Client: The site on my target, a lipoyl-binding domain-containing protein from Alphaproteobacteria, mixes acidic side chains and serines with a few hydrophobic groups, largely on strands. How can a nanobody compete with water for such a polar surface?

Target: MTPIVVPEGLWEDGEDAVLSSWLYGEGDAVAEGSVVAEVMVGKTSYEMTAPAAGSLRIAVSEEAEVAGGTVIGHIA

Starting nanobody: QVQLQESGGGLVQAGGSLRLSCATSTHDASKYTFAWFRQAPGKEREFVAVLSWRYDRTDYANSVKNRFTISRDNAKNTVYLQMNSLKPEDTAVYYCAARRGTMLRLDEEDYDNWGQGTQVTVSS

In silico complex, binder last:
């Protein structure tokens, strides 16, 4: 399984960041590079992309706090 | 993949109104951003309006701002473009487009699902 990791350095450390939307559901097939989730920091959204093609496994619920380095799911 | 079908185009006098519809095939419209683009004969396709379904957030090209309104209807799974105060320069084929995501995107290259288009002709 390939982890989906929030990239480091997209926003300032210490800012509240939340996983605002999953754009696919558990078990959905996704392609490499598909935007699978969005992270909201203040009023800015950041896109999280699939690192490989496969089936989505969700590890972090919508509205949960996240940071750079957080594993939010996997591609199986 | 999302299938999109535009309707509601036609011939209208300058100053008149039309409402375009874009029926969507998706069961998950809330995961998509929808846009209208238009292409006049001999011109490049240009952005008209965009709507993020989940947040009901919108943006418009300056040329249509305050005259056109993009909206959606959850029950009918449909995106609309209400066009008021129409001008001859609004004459074009209007296309509905969709992209997975909630961020507003104004560039046609960001969209990977397109309808076939509907003709709007505004006579003077």
């Amino acid at each position: 399984m390939t982890p989906i990791v929030v990239p480091e350095g997209l926003w300032e450390d210490g800012e509240d960041a939340v996983l605002s939307s999953w754009l696919y559901g558990e078990g959905d097939a996704v392609a490499e590079g598909s935007v699978v989730a969005e992270v909201m920091v203040g009023k800015t959204s950041y896109e999280m992309t699939a690192p490989a093609a496969g089936s989505l496994r969700i590890a972090v619920s919508e509205e949960a706090e996240v940071a750079g380095g957080t594993v939010i799911g996997h591609i199986a | 993949q999302v299938q999109l079908q535009e309707s509601g185009g036609g011939l209208v006098q300058a100053g008149g109104s039309l409402r375009l519809s874009c029926a969507t095939s998706t069961h998950d419209a809330s995961k998509y951003t929808f846009a209208w683009f238009r292409q006049a004969p001999g011109k490049e396709r240009e952005f008209v309006a965009v709507l993020s379904w989940r947040y009901d957030r919108t943006d418009y090209a300056n040329s249509v701002k305050n005259r056109f309104t993009i909206s959606r209807d959850n029950a009918k799974n449909t995106v609309y473009l209400q066009m008021n105060s129409l001008k001859p320069e609004d004459t074009a084929v209007y296309y509905c487009a969709a992209r997975r995501g909630t961020m507003l995107r104004l560039d046609e290259e960001d969209y990977d699902n397109w309808g076939q288009g509907t003709q709007v002709t505004v006579s003077s």

Consultant: It generally needs to replace the water it displaces with well-placed hydrogen bonds and complementary charges. Every structure and binding outcome here is predicted from computed interfaces, not measured. Numbering runs sequentially along each chain, without an antibody scheme. Each round modifies the current lead, initially your starting nanobody.

Client: Binder Arg99, in CDR3, forms a salt bridge with target Glu47. Is the R99Y variant expected to keep, gain or lose binding?

Consultant: It is likely to lose binding, and no reliable pose emerges. Tyrosine cannot supply the positive charge that pairs with the glutamate, which may explain the decline.

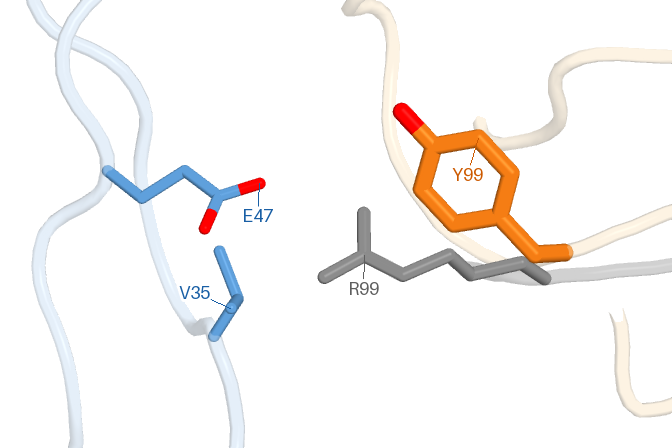
R99Y beside target Val35 and Glu47, with the old side chain gray, the new one orange and target residues blue. Only one of the repeated predictions is pictured each time, with dashes for its possible hydrogen bonds; a bond that most other predictions lack is treated as absent in the text.

Client: Binder Lys31, in CDR1, rests against target Leu23, while Thr102, in CDR3, hydrogen-bonds to target Glu38 through both backbone and side chain. With K31I+T102H, should we expect improvement?

Consultant: No, expect a decline. The binding arrangement becomes uncertain. Losing threonine's hydroxyl is a plausible cause, but either change could be responsible.

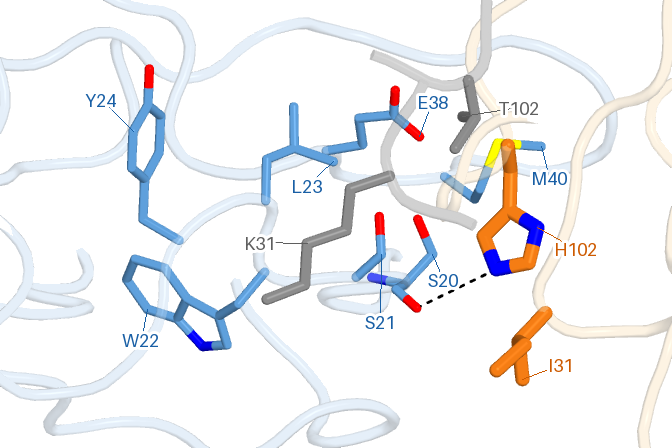
K31I+T102H with target residues including Leu23 and Glu38.

Client: Binder Arg54, in CDR2, hydrogen-bonds to the target's Ser20 backbone and Ser21, and pairs with its Glu62. In CDR3, Arg105 pairs with target Glu47. Where does R54Y+R105S land relative to the current lead?

Consultant: Below it in the prediction, without a dependable pose. Removing positive charges that face acidic partners probably hurts, though their separate costs are unknown.

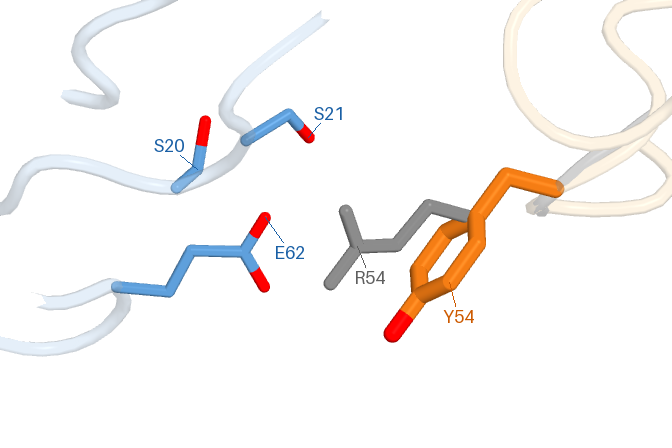
R54Y, overlaid on the earlier pose, with target Ser20, Ser21 and Glu62.

Client: Binder Met103, in CDR3, lies against target Ser45 and Glu47, the glutamate that binder Arg99 also engages. Any binding benefit from R99H+M103H?

Consultant: None, it's a predicted liability, and the contacts are unresolved. Histidine is shorter than arginine and mostly neutral, so it may fail to sustain the salt bridge. The methionine change could also contribute.

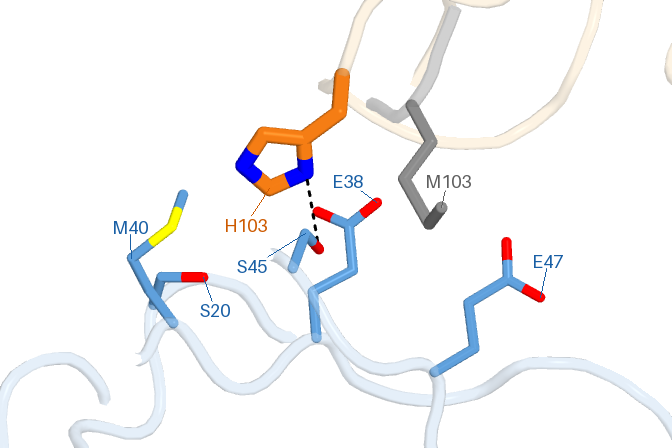
M103H with target residues including Met40, Ser45 and Glu47.

Client: Binder Arg54 and Arg99 pair with target Glu62 and Glu47, respectively. Is binding preserved, improved or reduced following R54Y+R99K?

Consultant: Predicted binding is reduced, with no clear placement of the nanobody. Tyrosine removes a charge and lysine shortens the reach of another; either might matter.

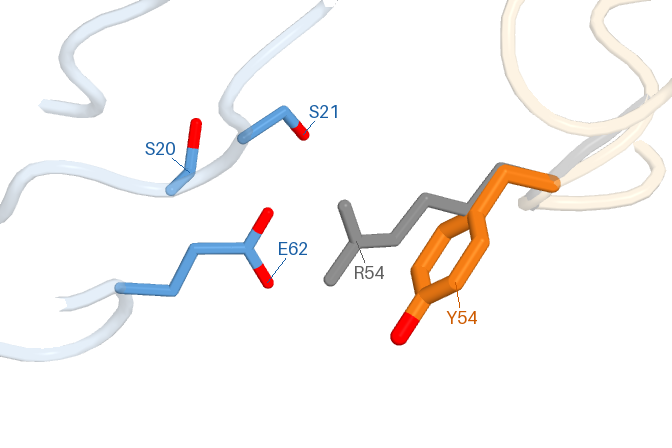
R54Y from this pair, superimposed on the earlier pose, beside target Ser20, Ser21 and Glu62.

Client: Binder Gly101, in CDR3, only grazes target Leu23 and Glu38. Assume G101R is introduced. Is binding predicted to drop?

Consultant: Yes, it's predicted to drop, and no trustworthy pose results. In this sequence, the loop may struggle to accommodate a large side chain. The starting design remains the current lead.

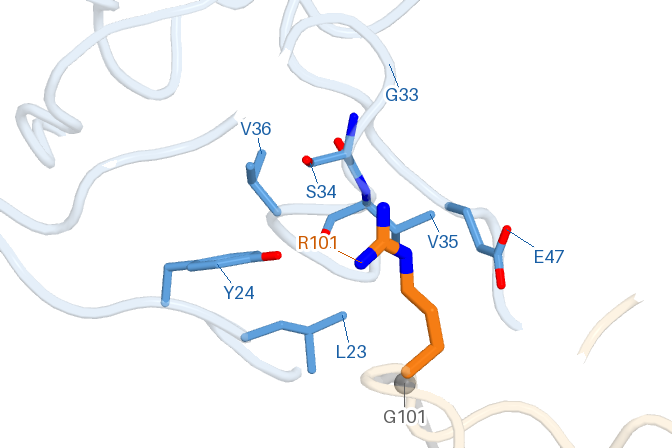
G101R, placed on the earlier pose, with target residues including Leu23, Val35 and Glu47.

Client: R54K+T102L alters the binder arginine facing target Ser20, Ser21 and Glu62, and the threonine holding target Glu38. Should it keep, gain or lose binding?

Consultant: It is likely to lose binding. There is no firm pose to inspect, but lysine retains the charge whereas leucine lacks the hydroxyl, making T102L my suspect.

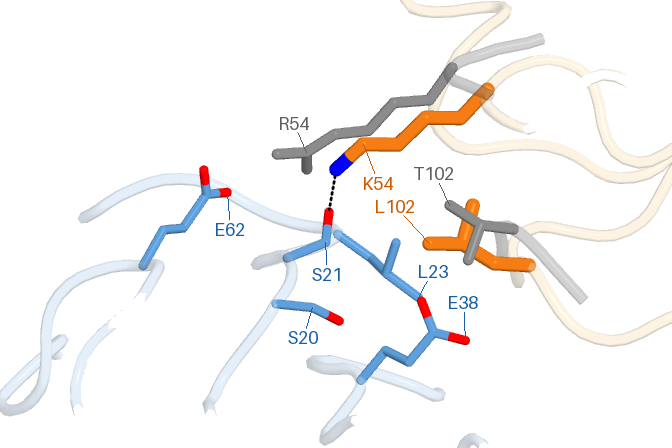
R54K+T102L with target residues including Ser21, Glu38 and Glu62.

Client: If we introduce R54K alone, at that same contact with the target's serines and Glu62, should the binder improve?

Consultant: Yes, improvement is expected, and this becomes the current lead. Binder Lys54 keeps the hydrogen bonds and salt bridge, so the contacts don't explain the gain. The result does point to T102L as the problem in the previous round.

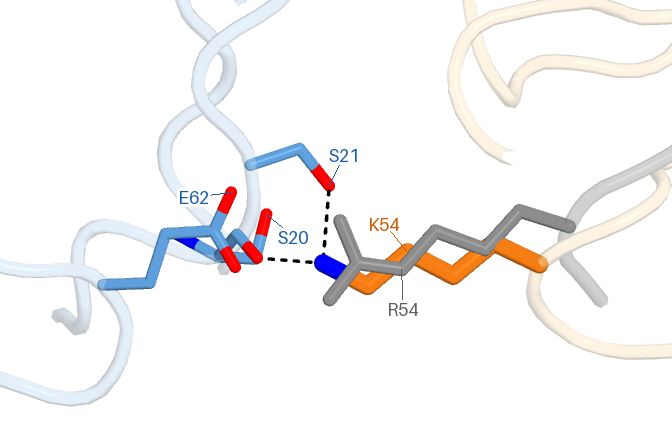
R54K beside target Ser20, Ser21 and Glu62.

Client: Binder Gly101 skims target Leu23 and Glu38, and binder Met103 leans on target Ser45 and Glu47. Where does G101R+M103Q land against the current lead?

Consultant: Far below it, by prediction, with no credible pose. Arginine may again fit poorly, although this pair alone cannot separate the effects.

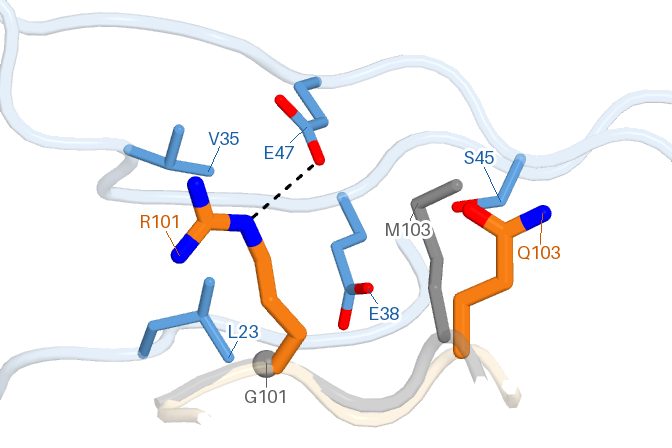
G101R+M103Q with target residues including Val35, Ser45 and Glu47.

Client: Any binding benefit from just M103Q, replacing the methionine against target Ser45 and Glu47?

Consultant: No predicted benefit, no real harm, so the current lead stays. Binder Gln103 touches target Ser45 and hydrogen-bonds to it, perhaps offsetting lost packing against target Glu47. That implicates G101R in the preceding drop.

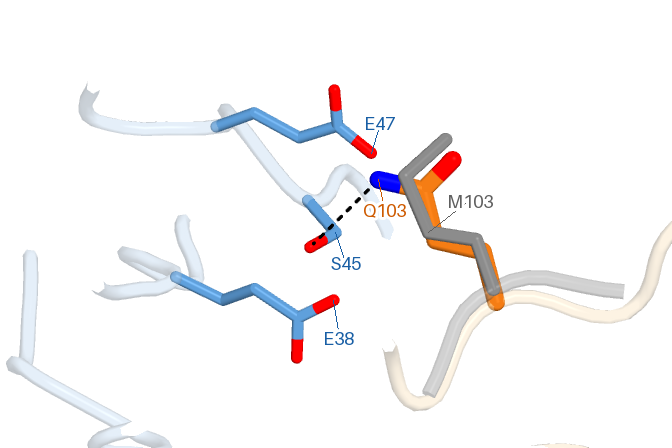
M103Q beside target Glu38, Ser45 and Glu47.

Client: Binder Tyr55, in CDR2, brushes target Ser20, Ser21 and Met40, and binder Gly101 hardly reaches target Leu23 and Glu38. Is binding preserved, improved or reduced following Y55W+G101R?

Consultant: Predicted binding is improved, and both changes join the current lead. Binder Arg101 lies against target Val35 and Glu47, forming a salt bridge with the latter, while Trp55 only grazes the target serines.

Nearby contacts shift too. Binder Thr102 gains a hydrogen bond to target Ser21, and binder Met103 trades target Glu47 for Met40. Binder Arg100 and Thr102 lose their packing against target Leu23 and Glu38, respectively. Given arginine's earlier failures here, tryptophan may favor an arrangement that accommodates it, but no variant tests Y55W alone.

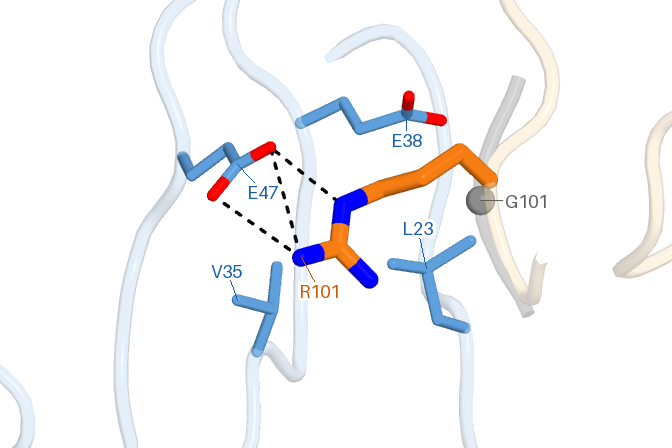
G101R beside target Leu23, Val35, Glu38 and Glu47.

Client: Assume R101L replaces that arginine against target Val35 and Glu47. Is binding predicted to drop?

Consultant: Yes, a drop is predicted. Binder Leu101 contacts target Glu38 and Glu47 without complementing their charge. The binder's Met103 backbone gains a hydrogen bond to target Glu38, and its Arg105 regains a salt bridge to target Glu47, but these apparently cannot compensate.

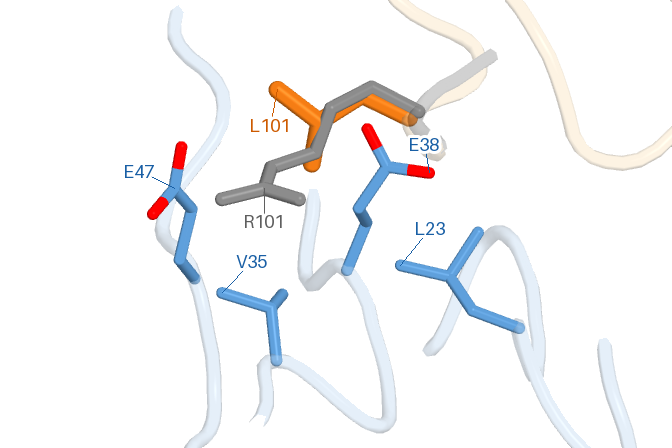
R101L with target Leu23, Val35, Glu38 and Glu47.

Client: Binder Thr102 now hydrogen-bonds to target Ser21 and Glu38. Is T102R expected to keep, gain or lose binding?

Consultant: It is likely to lose a great deal, leaving no convincing pose. Even beside a glutamate, positive charge seems a poor substitute for a compact, well-positioned hydroxyl.

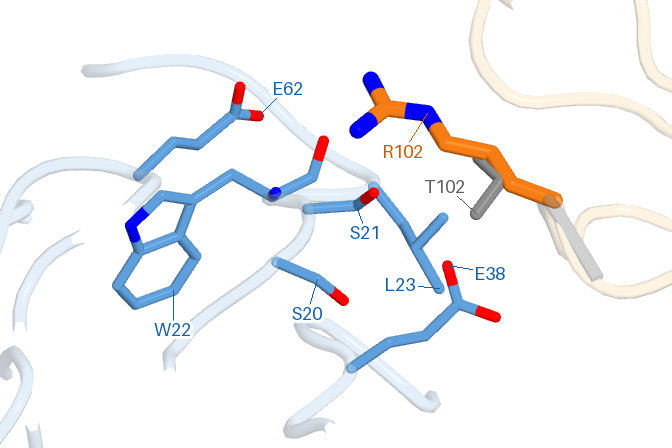
T102R, overlaid on the earlier pose, with target residues including Ser21 and Glu38.

Client: Binder Lys31 hydrogen-bonds to the target's Trp22 backbone and touches its Leu23, while binder Thr102 holds target Ser21 and Glu38. Should we expect improvement from K31H+T102Y?

Consultant: No, expect a steep decline, with the interface unresolved. Tyrosine carries its hydroxyl much farther out than threonine and may crowd the site. Losing the lysine could add to the damage.

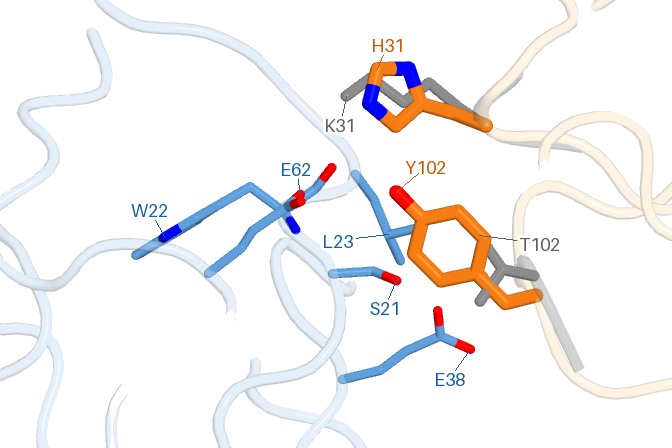
K31H+T102Y, set on the earlier pose, with target residues including Trp22, Leu23 and Glu38.

Client: In CDR3, Arg100 hydrogen-bonds to the target's Leu23 backbone and rests on its Tyr24, while Arg101 engages target Val35 and Glu47. Where does R100N+R101Q land?

Consultant: Far below the current lead in predicted binding, and its placement is uncertain. The shorter, neutral amides probably sacrifice reach and attraction to this acidic surface, though neither change is isolated.

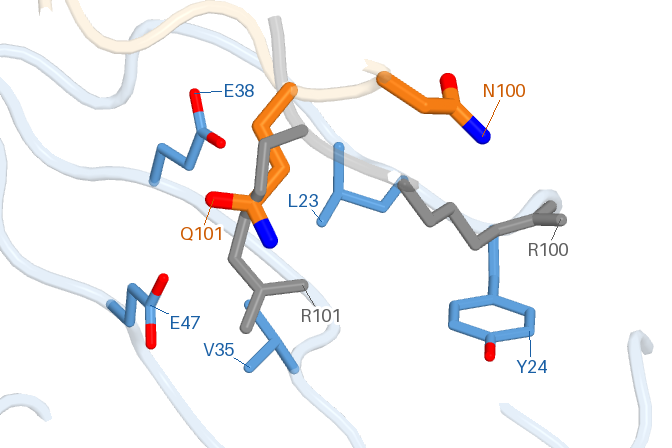
R100N+R101Q with target residues including Tyr24, Val35 and Glu47.

Client: Any binding benefit from R100K, at that contact with target Leu23 and Tyr24?

Consultant: None, it's a predicted liability. Binder Lys100 retains both the hydrogen bond and the packing, so the contacts offer no clear explanation. Arginine's flat guanidinium group may simply suit the aromatic ring better.

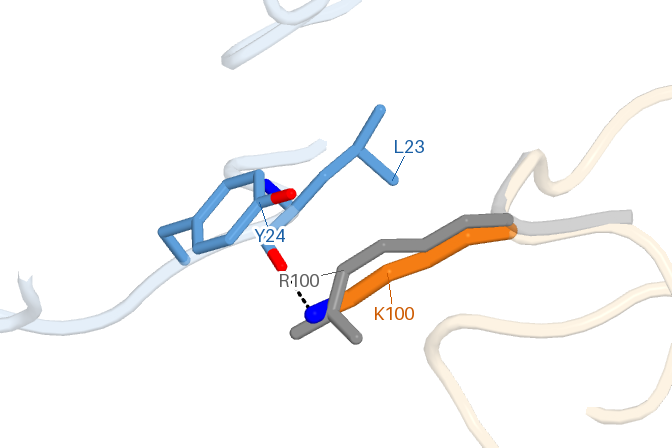
R100K beside target Leu23 and Tyr24.

Client: In the current lead, binder Met103 sits against target Met40 and Ser45, while binder Arg105 has no persistent partner. Is binding preserved, improved or reduced following M103Q+R105D?

Consultant: Modelled binding is improved, and both changes are carried forward. Binder Gln103 touches target Ser45, and binder Asp105 makes no lasting target contact, so direct contacts don't account for the gain. M103Q's earlier neutral result hints at a role for R105D, perhaps through loop shape, but that comparison involves a different lead.

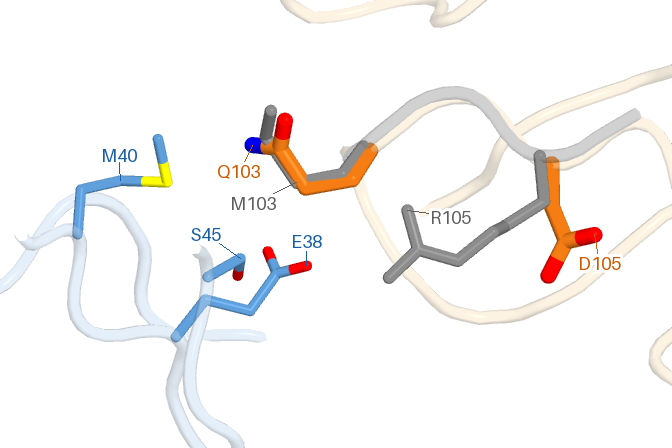
M103Q+R105D with target Glu38, Met40 and Ser45.

Client: Binder Arg99 still pairs with target Glu47, and binder Thr102 hydrogen-bonds to target Glu38. Assume R99N+T102S is introduced. Is binding predicted to drop?

Consultant: Yes, it's predicted to drop sharply, with no reliable pose. Asparagine removes the charge, while serine keeps a hydroxyl but lacks the methyl group that may help orient it. Either could contribute.

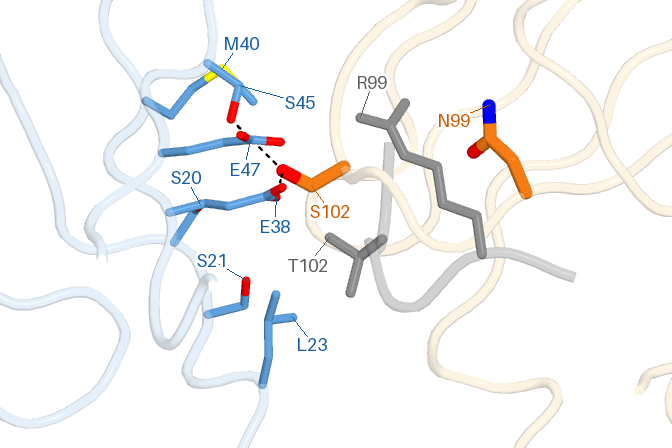
R99N+T102S with target residues including Ser21, Glu38 and Glu47.

Client: Which design comes out best overall?

Consultant: The one carrying R54K+Y55W+G101R+M103Q+R105D. Its predicted binding is far better than the starting design's, and its interface is modelled with confidence.

Final nanobody: QVQLQESGGGLVQAGGSLRLSCATSTHDASKYTFAWFRQAPGKEREFVAVLSWKWDRTDYANSVKNRFTISRDNAKNTVYLQMNSLKPEDTAVYYCAARRRTQLDLDEEDYDNWGQGTQVTVSS

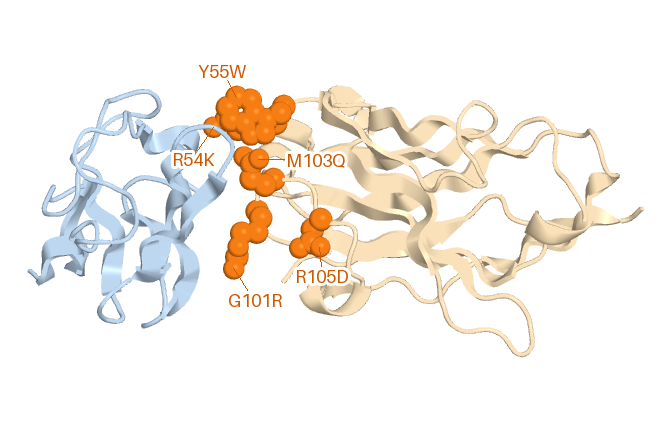
The whole final complex, with the target pale blue, the binder pale orange and side chains that differ from the start as orange spheres.

Client: What does this target want from a binder?

Consultant: The predictions favor precisely placed positive charges around a compact hydrogen-bonding residue. Binder Arg99 and Arg101 pair with target Glu47, although Arg101 is favored only in designs that also carry Trp55. Binder Lys54 reaches the target's Glu62 and Ser20 backbone. Binder Thr102 holds target Glu38 through backbone and hydroxyl, and every variant replacing it fares worse.

Along the target's Trp22 to Tyr24 stretch, binder Lys31 and Arg100 combine packing with hydrogen bonds to the target backbone. Binder position 103 accepts methionine or glutamine against target Ser45, and position 105 need not stay positive. Binder Asp28 remains close to the target's own Asp28, a possible repulsion that no round explores.

The predictions argue against bulky residues at binder position 102 and against removing the charges that engage the target glutamates. They also discourage treating lysine and arginine as interchangeable: lysine is favored at binder position 54, and arginine at 100.